Q: What is the starting design, and how does it sit?

A: It is a nanobody against a bacterial HIT domain-containing protein. Every structure and binding effect here is computed, not measured.

Q: The target is MKEDCIFCKIAAGEIPSKTIYEDEEFRVILDISPAVKGHALIIPKDHYANLFELPEALAVKVMILARKLAAHMKEVLQCDGFNLVQNNGKAAGQTVFHFHMHLIPRFENDGNQDRLCWNQLEVSPEEMEEICSKLKLKEE

The nanobody, numbered sequentially like the target, is EVQLVESGGGLVQAGGSLRLSCAASGSTSNIALMGWYRQAPGKQRVVVASILRDGETAYSNSVKGRFTISRDNAKNTVYLQMNSLKPEDTAVYYCWLYTRDYKQYWGQGTQVTVSS

Co-folded model of the target and the binder:
Amino acid sequence: MKEDCIFCKIAAGEIPSKTIYEDEEFRVILDISPAVKGHALIIPKDHYANLFELPEALAVKVMILARKLAAHMKEVLQCDGFNLVQNNGKAAGQTVFHFHMHLIPRFENDGNQDRLCWNQLEVSPEEMEEICSKLKLKEE
Amino acid sequence: EVQLVESGGGLVQAGGSLRLSCAASGSTSNIALMGWYRQAPGKQRVVVASILRDGETAYSNSVKGRFTISRDNAKNTVYLQMNSLKPEDTAVYYCWLYTRDYKQYWGQGTQVTVSS
């Protein structure tokens, strides 16, 4: 547990939270500033700053847990859709540098219809090919 | 952007009472939870009590039934009424809060000394 990390404190149960699930590796809480009712956070109990620090085994487990919780929440809340959001770095909107995954149930008229929208970028065919070539990942 | 000012610490005999207060100033509209930590000599800083904006409270087992946390949302002030004080309660008490964007703020601490 990292000292002075708010999500370490919350995940360990040092301070109160609205916990909807807990096991040895994760705590899932309702966000204190929810986008909609039911907006939850999956938080690992060990400190990892972001996706790149998260062990592969926990990356697998968090997705499995997210799927299970989303299915449960869909049944209970009867939501119309779901967002899974995990931000890495300040530029991507990460403000607490402890890995966490948002579970955001969505409703047709939840007032957040423009959430997770970006301005579309015009890219020339030449630029597209250049970036494609740079990003090709060679198999290990 | 939140400043915390504690008051009310001091010396008291065992069995006595003290009331700590902590006023938050600055960007206070976003406060989610306020509370108190304490640090005894040679020990780690540990949570004592906390209170959510809606009034829900939590206490450590060592103070439950003896301490009462309360808040005045209009003044952005949190209080810790400490009754039936024991020498084991001797510590520096820190006001603490976090905001709805999960940023933490700490006071400078106030000494509470309980003599036997």

Which parts meet?

A: The binder's CDR3 covers a hydrophobic patch around target Ile6, Phe7, Ile10 and Ile32. CDR1, CDR2 and the framework meet the target loop from Glu14 to Lys18.

Q: Would the binder's grip suffer with valine in place of Ala58 and isoleucine in place of Trp96?

A: Yes, predicted binding weakens. Val58 in CDR2 adds target Glu14 to its Pro16 contact. But where CDR3's Trp96 covered target Ile6 and Ile15, isoleucine only grazes Lys9, so the lost bulk probably matters.

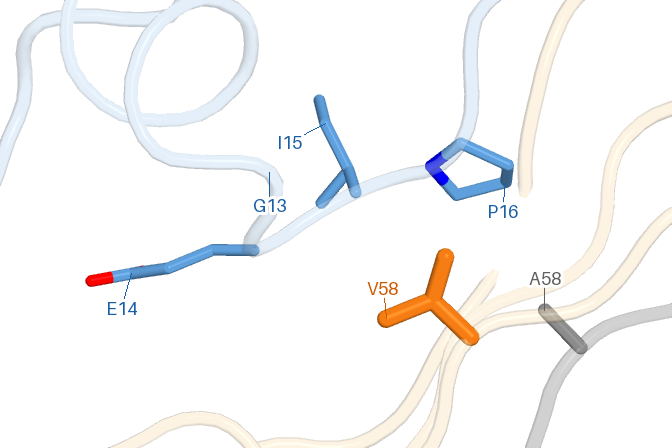
Valine in place of Ala58 near target Glu14 and Pro16, with the old side chain gray, the new one orange and target residues blue. Here and below, any dashes link polar atoms that lie close in one sampled model; the text counts only contacts that most of the models share.

Q: If the binder had tryptophan in place of Leu52 and arginine in place of Lys103, would it lose grip?

A: No, its modelled grip tightens, and this becomes the current lead. Leu52 in CDR2 made no lasting contact, whereas the broad tryptophan ring reaches target Pro16 and Ile32. Position 103 stays off the target, making tryptophan the likelier contributor.

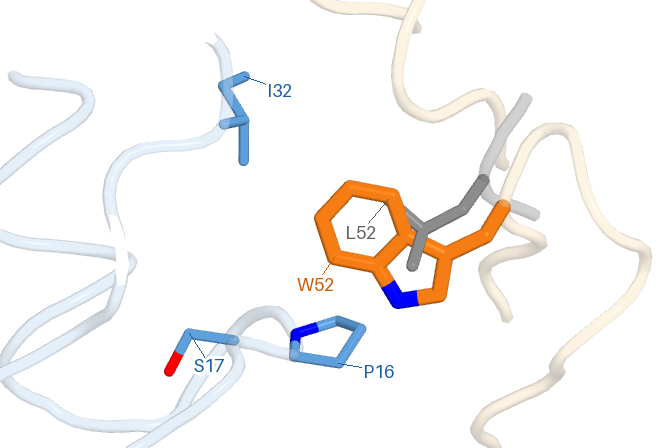
Tryptophan in place of Leu52, with target Pro16, Ser17 and Ile32.

Q: Assume aspartate in place of Glu56 and glutamate in place of Ala58. Is binding predicted to drop?

A: Yes, sharply. Asp56 keeps CDR2's salt bridge to target Lys18, but Glu58 gives up alanine's snug contact with Pro16 and only brushes Lys18. Binder Val47 also loses target Glu14. Neither mutation can be blamed separately.

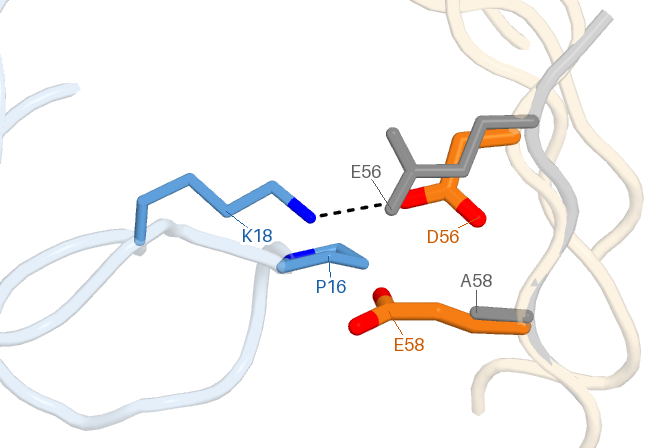
Aspartate in place of Glu56 and glutamate in place of Ala58 near target Pro16 and Lys18, with the old binder overlaid on the new pose.

Q: With isoleucine in place of Leu33 and threonine in place of Met34, does the variant bind less well than the current lead?

A: Yes, far less well in the prediction. Leucine's CDR1 contact with target Pro16 fades with isoleucine, and binder Tyr37 and Val47 lose interactions with target Glu14. Position 34 makes no steady contact either way. These shifts don't readily explain so large a drop.

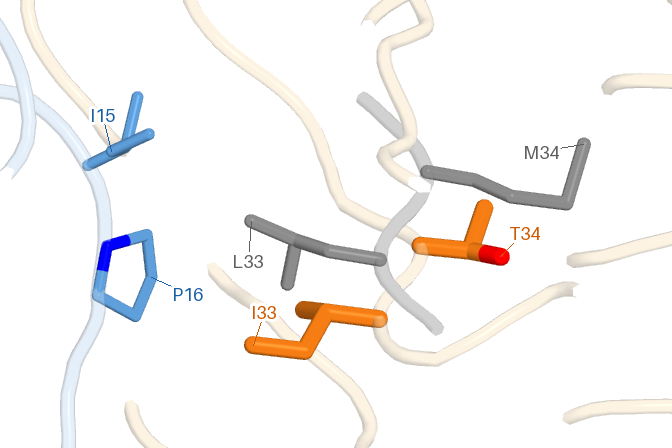
Isoleucine in place of Leu33 and threonine in place of Met34, with target Ile15 and Pro16.

Q: Can a variant with leucine in place of Ala32 and threonine in place of Ala58 out-bind the current lead?

A: No, it is predicted to fall short. Leu32 in CDR1 firms up a faint contact with target Ile32, while Thr58 draws away from target Pro16. That trade may be unfavorable, though the contacts leave the cause open.

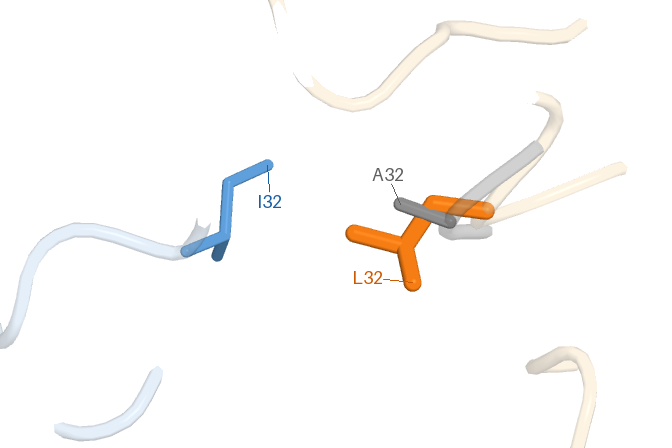
Leucine in place of Ala32 beside target Ile32.

Q: With threonine in place of Trp96 and leucine in place of Tyr102, is binding tightened or loosened?

A: Greatly loosened, by the prediction, with no reliable placement on the target. Trp96 lay against target Ile15. Tyr102 filled the hydrophobic patch and hydrogen-bonded to target Asp31 and the Ile32 backbone. Both replacements are smaller, and leucine's side chain cannot hydrogen-bond.

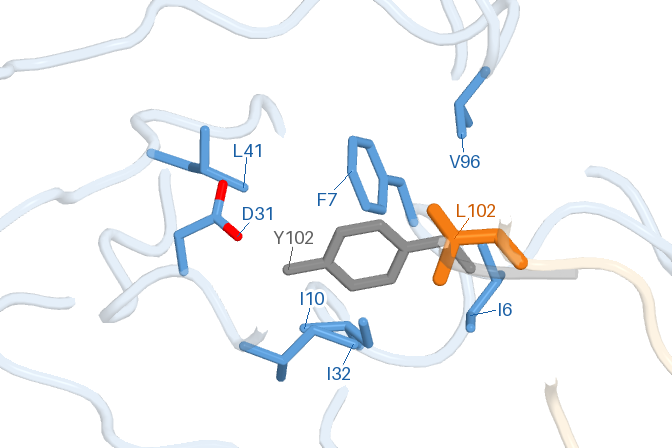
Leucine in place of Tyr102 amid target Ile6, Phe7, Ile10, Asp31 and Ile32.

Q: Would phenylalanine in place of Trp52 and tryptophan in place of Gln104 hurt the grip?

A: Yes, predicted binding weakens greatly. Phe52 still meets target Pro16 and Ile32. Trp104 in CDR3 lies against target Ile6, Lys9 and Ile15, but sacrifices glutamine's hydrogen bonds to Lys9 and the Asp4 backbone. Binder Tyr37 also loses target Glu14. The added hydrophobic contact seemingly cannot compensate.

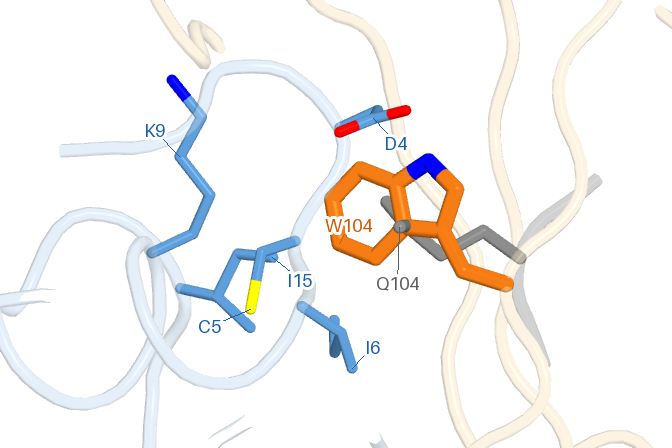
Tryptophan in place of Gln104 near target Asp4, Ile6, Lys9 and Ile15.

Q: If it had leucine in place of Trp52, tyrosine in place of Ala58 and tryptophan in place of Gln104, would it lose grip?

A: Yes, the computed loss is large, and no dependable binding arrangement emerges. The variant removes the ring against target Pro16 and Ile32, adds bulk beside Pro16, and replaces the polar partner of target Lys9. Any of these could contribute.

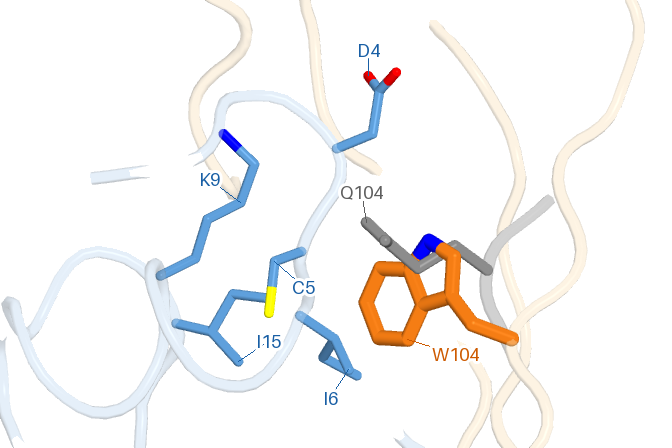
Tryptophan in place of Gln104, with target Asp4, Cys5, Ile6, Lys9 and Ile15.

Q: Assume isoleucine in place of Leu33, leucine in place of Tyr98 and glutamate in place of Gln104. Is binding predicted to drop?

A: No, it's predicted to rise, and all three mutations enter the current lead. Glu104 turns a hydrogen bond with target Lys9 into a salt bridge, a plausible source of the gain. Leu98 in CDR3 keeps target Ile6 and Ile32 but releases Ile15. Ile33 again only skims target Pro16, while binder Trp52 extends to target Ser17 and Lys18.

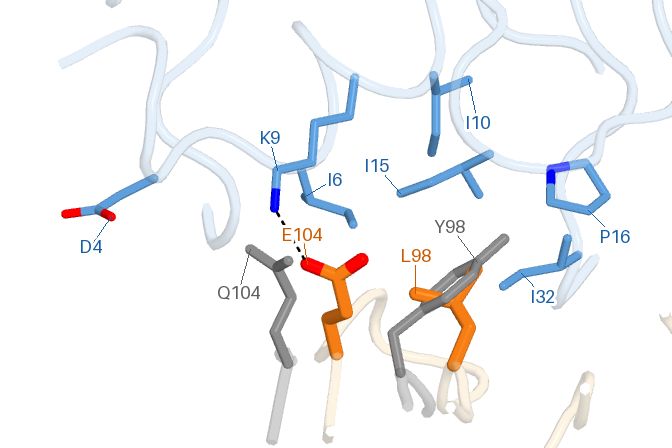
Leucine in place of Tyr98 and glutamate in place of Gln104, near target Ile6, Lys9, Ile15 and Ile32.

Q: With arginine in place of Ser50 and histidine in place of Tyr102, does it bind less well than the current lead?

A: Yes, far less well by prediction, and its position becomes uncertain. Histidine is shorter and more polar than tyrosine, so it probably fills the hydrophobic patch poorly. Arginine may also crowd target Pro16, which CDR2's small Ser50 just brushed.

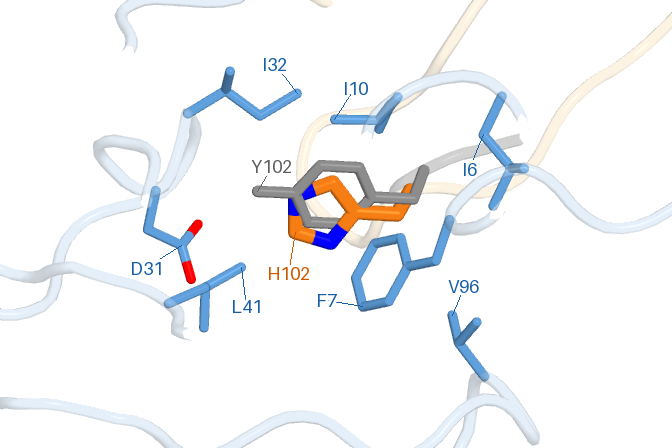
Histidine in place of Tyr102, with target Phe7, Ile10, Asp31, Ile32 and Leu41.

Q: Can glycine in place of Ala32 and leucine in place of Arg103 let it out-bind the current lead?

A: No, the prediction is roughly a tie, so the current lead stays. Glycine, like alanine, only grazes target Ile32, and position 103 remains off the target. Little seems to depend on either side chain here.

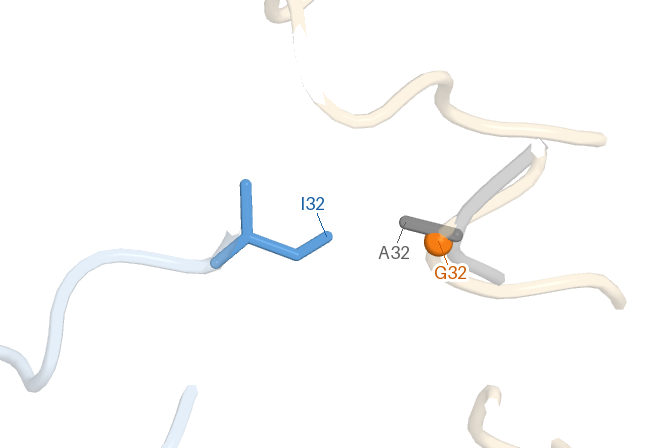
Glycine in place of Ala32 next to target Ile32.

Q: With threonine in place of Met34 and glutamate in place of Ala58, is binding tightened or loosened?

A: Tightened, the prediction suggests, and both join the current lead. Ala58 no longer had a steady contact, and Glu58 now joins Glu56 in salt bridges to target Lys18. Thr34 stays off the target. Both mutations appeared in earlier losing variants, so context apparently matters: beside Asp56, Glu58 formed no such bridge.

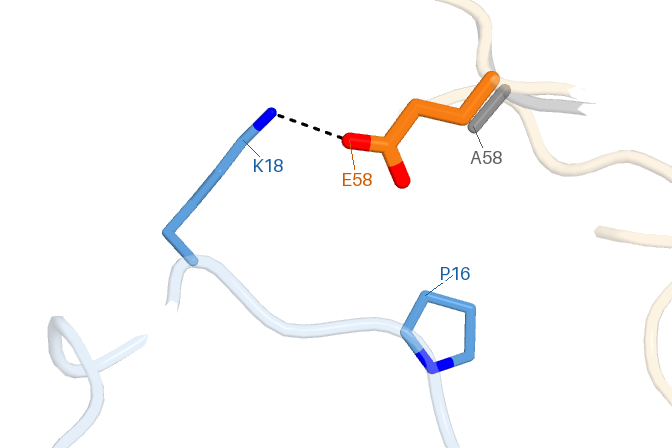
Glutamate in place of Ala58 near target Pro16 and Lys18.

Q: Would glycine in place of Ala32 and arginine in place of Glu104 hurt the grip?

A: Yes, predicted binding weakens. Arg104 puts a positive charge beside target Lys9, where glutamate formed a salt bridge. Gly32 loses alanine's now firmer contact with target Ile32. Since glycine seemed tolerated earlier, repulsion is the likelier cause.

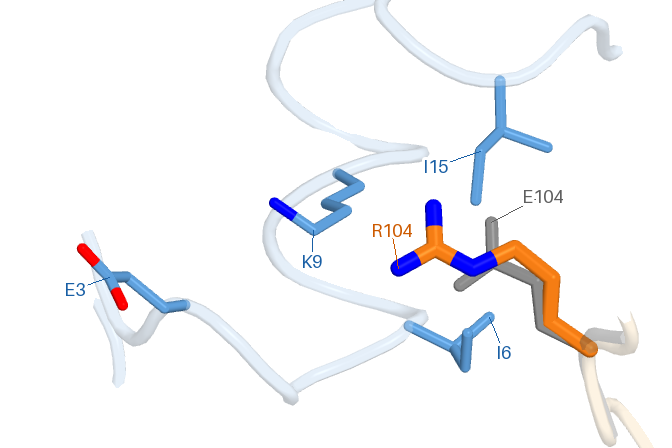
Arginine in place of Glu104, with target Glu3, Ile6, Lys9 and Ile15.

Q: If it had aspartate in place of Glu56, lysine in place of Leu98 and tryptophan in place of Tyr102, would it lose grip?

A: Yes, the predicted grip loosens drastically, with no credible bound arrangement. Lysine brings charge where leucine met target Ile6 and Ile32. Tryptophan lacks tyrosine's hydroxyl and may be too large for the site, and aspartate has less reach toward target Lys18. Their effects can't be separated.

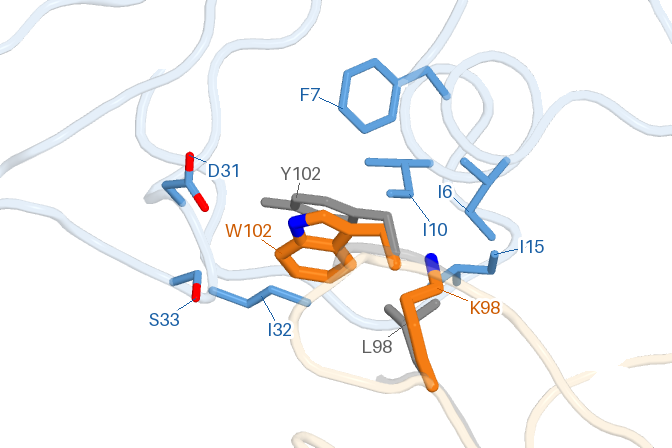
Tryptophan in place of Tyr102 and lysine in place of Leu98 near target Ile6, Phe7, Asp31 and Ile32, with the variant overlaid on the earlier pose.

Q: Assume leucine in place of Trp52, aspartate in place of Glu56 and alanine in place of Glu58. Is binding predicted to drop?

A: Yes, steeply. Leu52 keeps target Pro16 but loses Ser17 and Lys18, and Ala58 trades its salt bridge for contact with Pro16. Binder Asp54 and Asp56 both pair with target Lys18, so charge pairing alone seems insufficient.

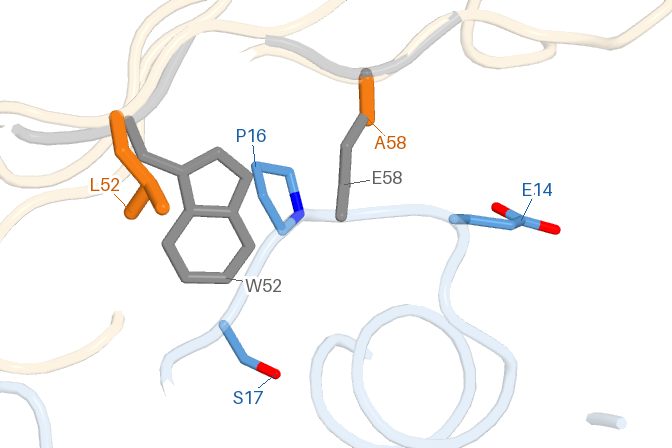
Leucine in place of Trp52 and alanine in place of Glu58 near target Glu14, Pro16 and Ser17, with the old binder overlaid on the new pose.

Q: Which design is best overall?

A: The current lead, with Ile33, Thr34, Trp52, Glu58, Leu98, Arg103 and Glu104. It is predicted to bind far better than the start, through a confidently modelled interface. Its sequence is EVQLVESGGGLVQAGGSLRLSCAASGSTSNIAITGWYRQAPGKQRVVVASIWRDGETEYSNSVKGRFTISRDNAKNTVYLQMNSLKPEDTAVYYCWLLTRDYREYWGQGTQVTVSS

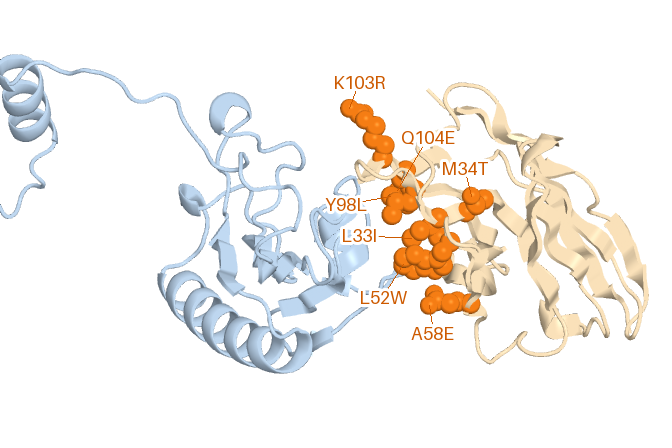
The final complex, with the target pale blue, the binder pale orange and the side chains that differ from the start as orange spheres.

Q: What does this target want from a binder?

A: The predictions favor tyrosine at binder position 102, filling the hydrophobic patch and hydrogen-bonding to target Asp31 and the Ile32 backbone, with nonpolar Leu98 against target Ile6 and Ile32. They favor tryptophans at 52 and 96 to cover the target loop from Ile15 to Lys18, and glutamates facing the target's lysines: 56 and 58 for Lys18, and 104 for Lys9.

They disfavor replacing those aromatics, shortening Glu56, or putting arginine or tryptophan at 104. These mutations always came in combinations, so each position's individual role remains an inference.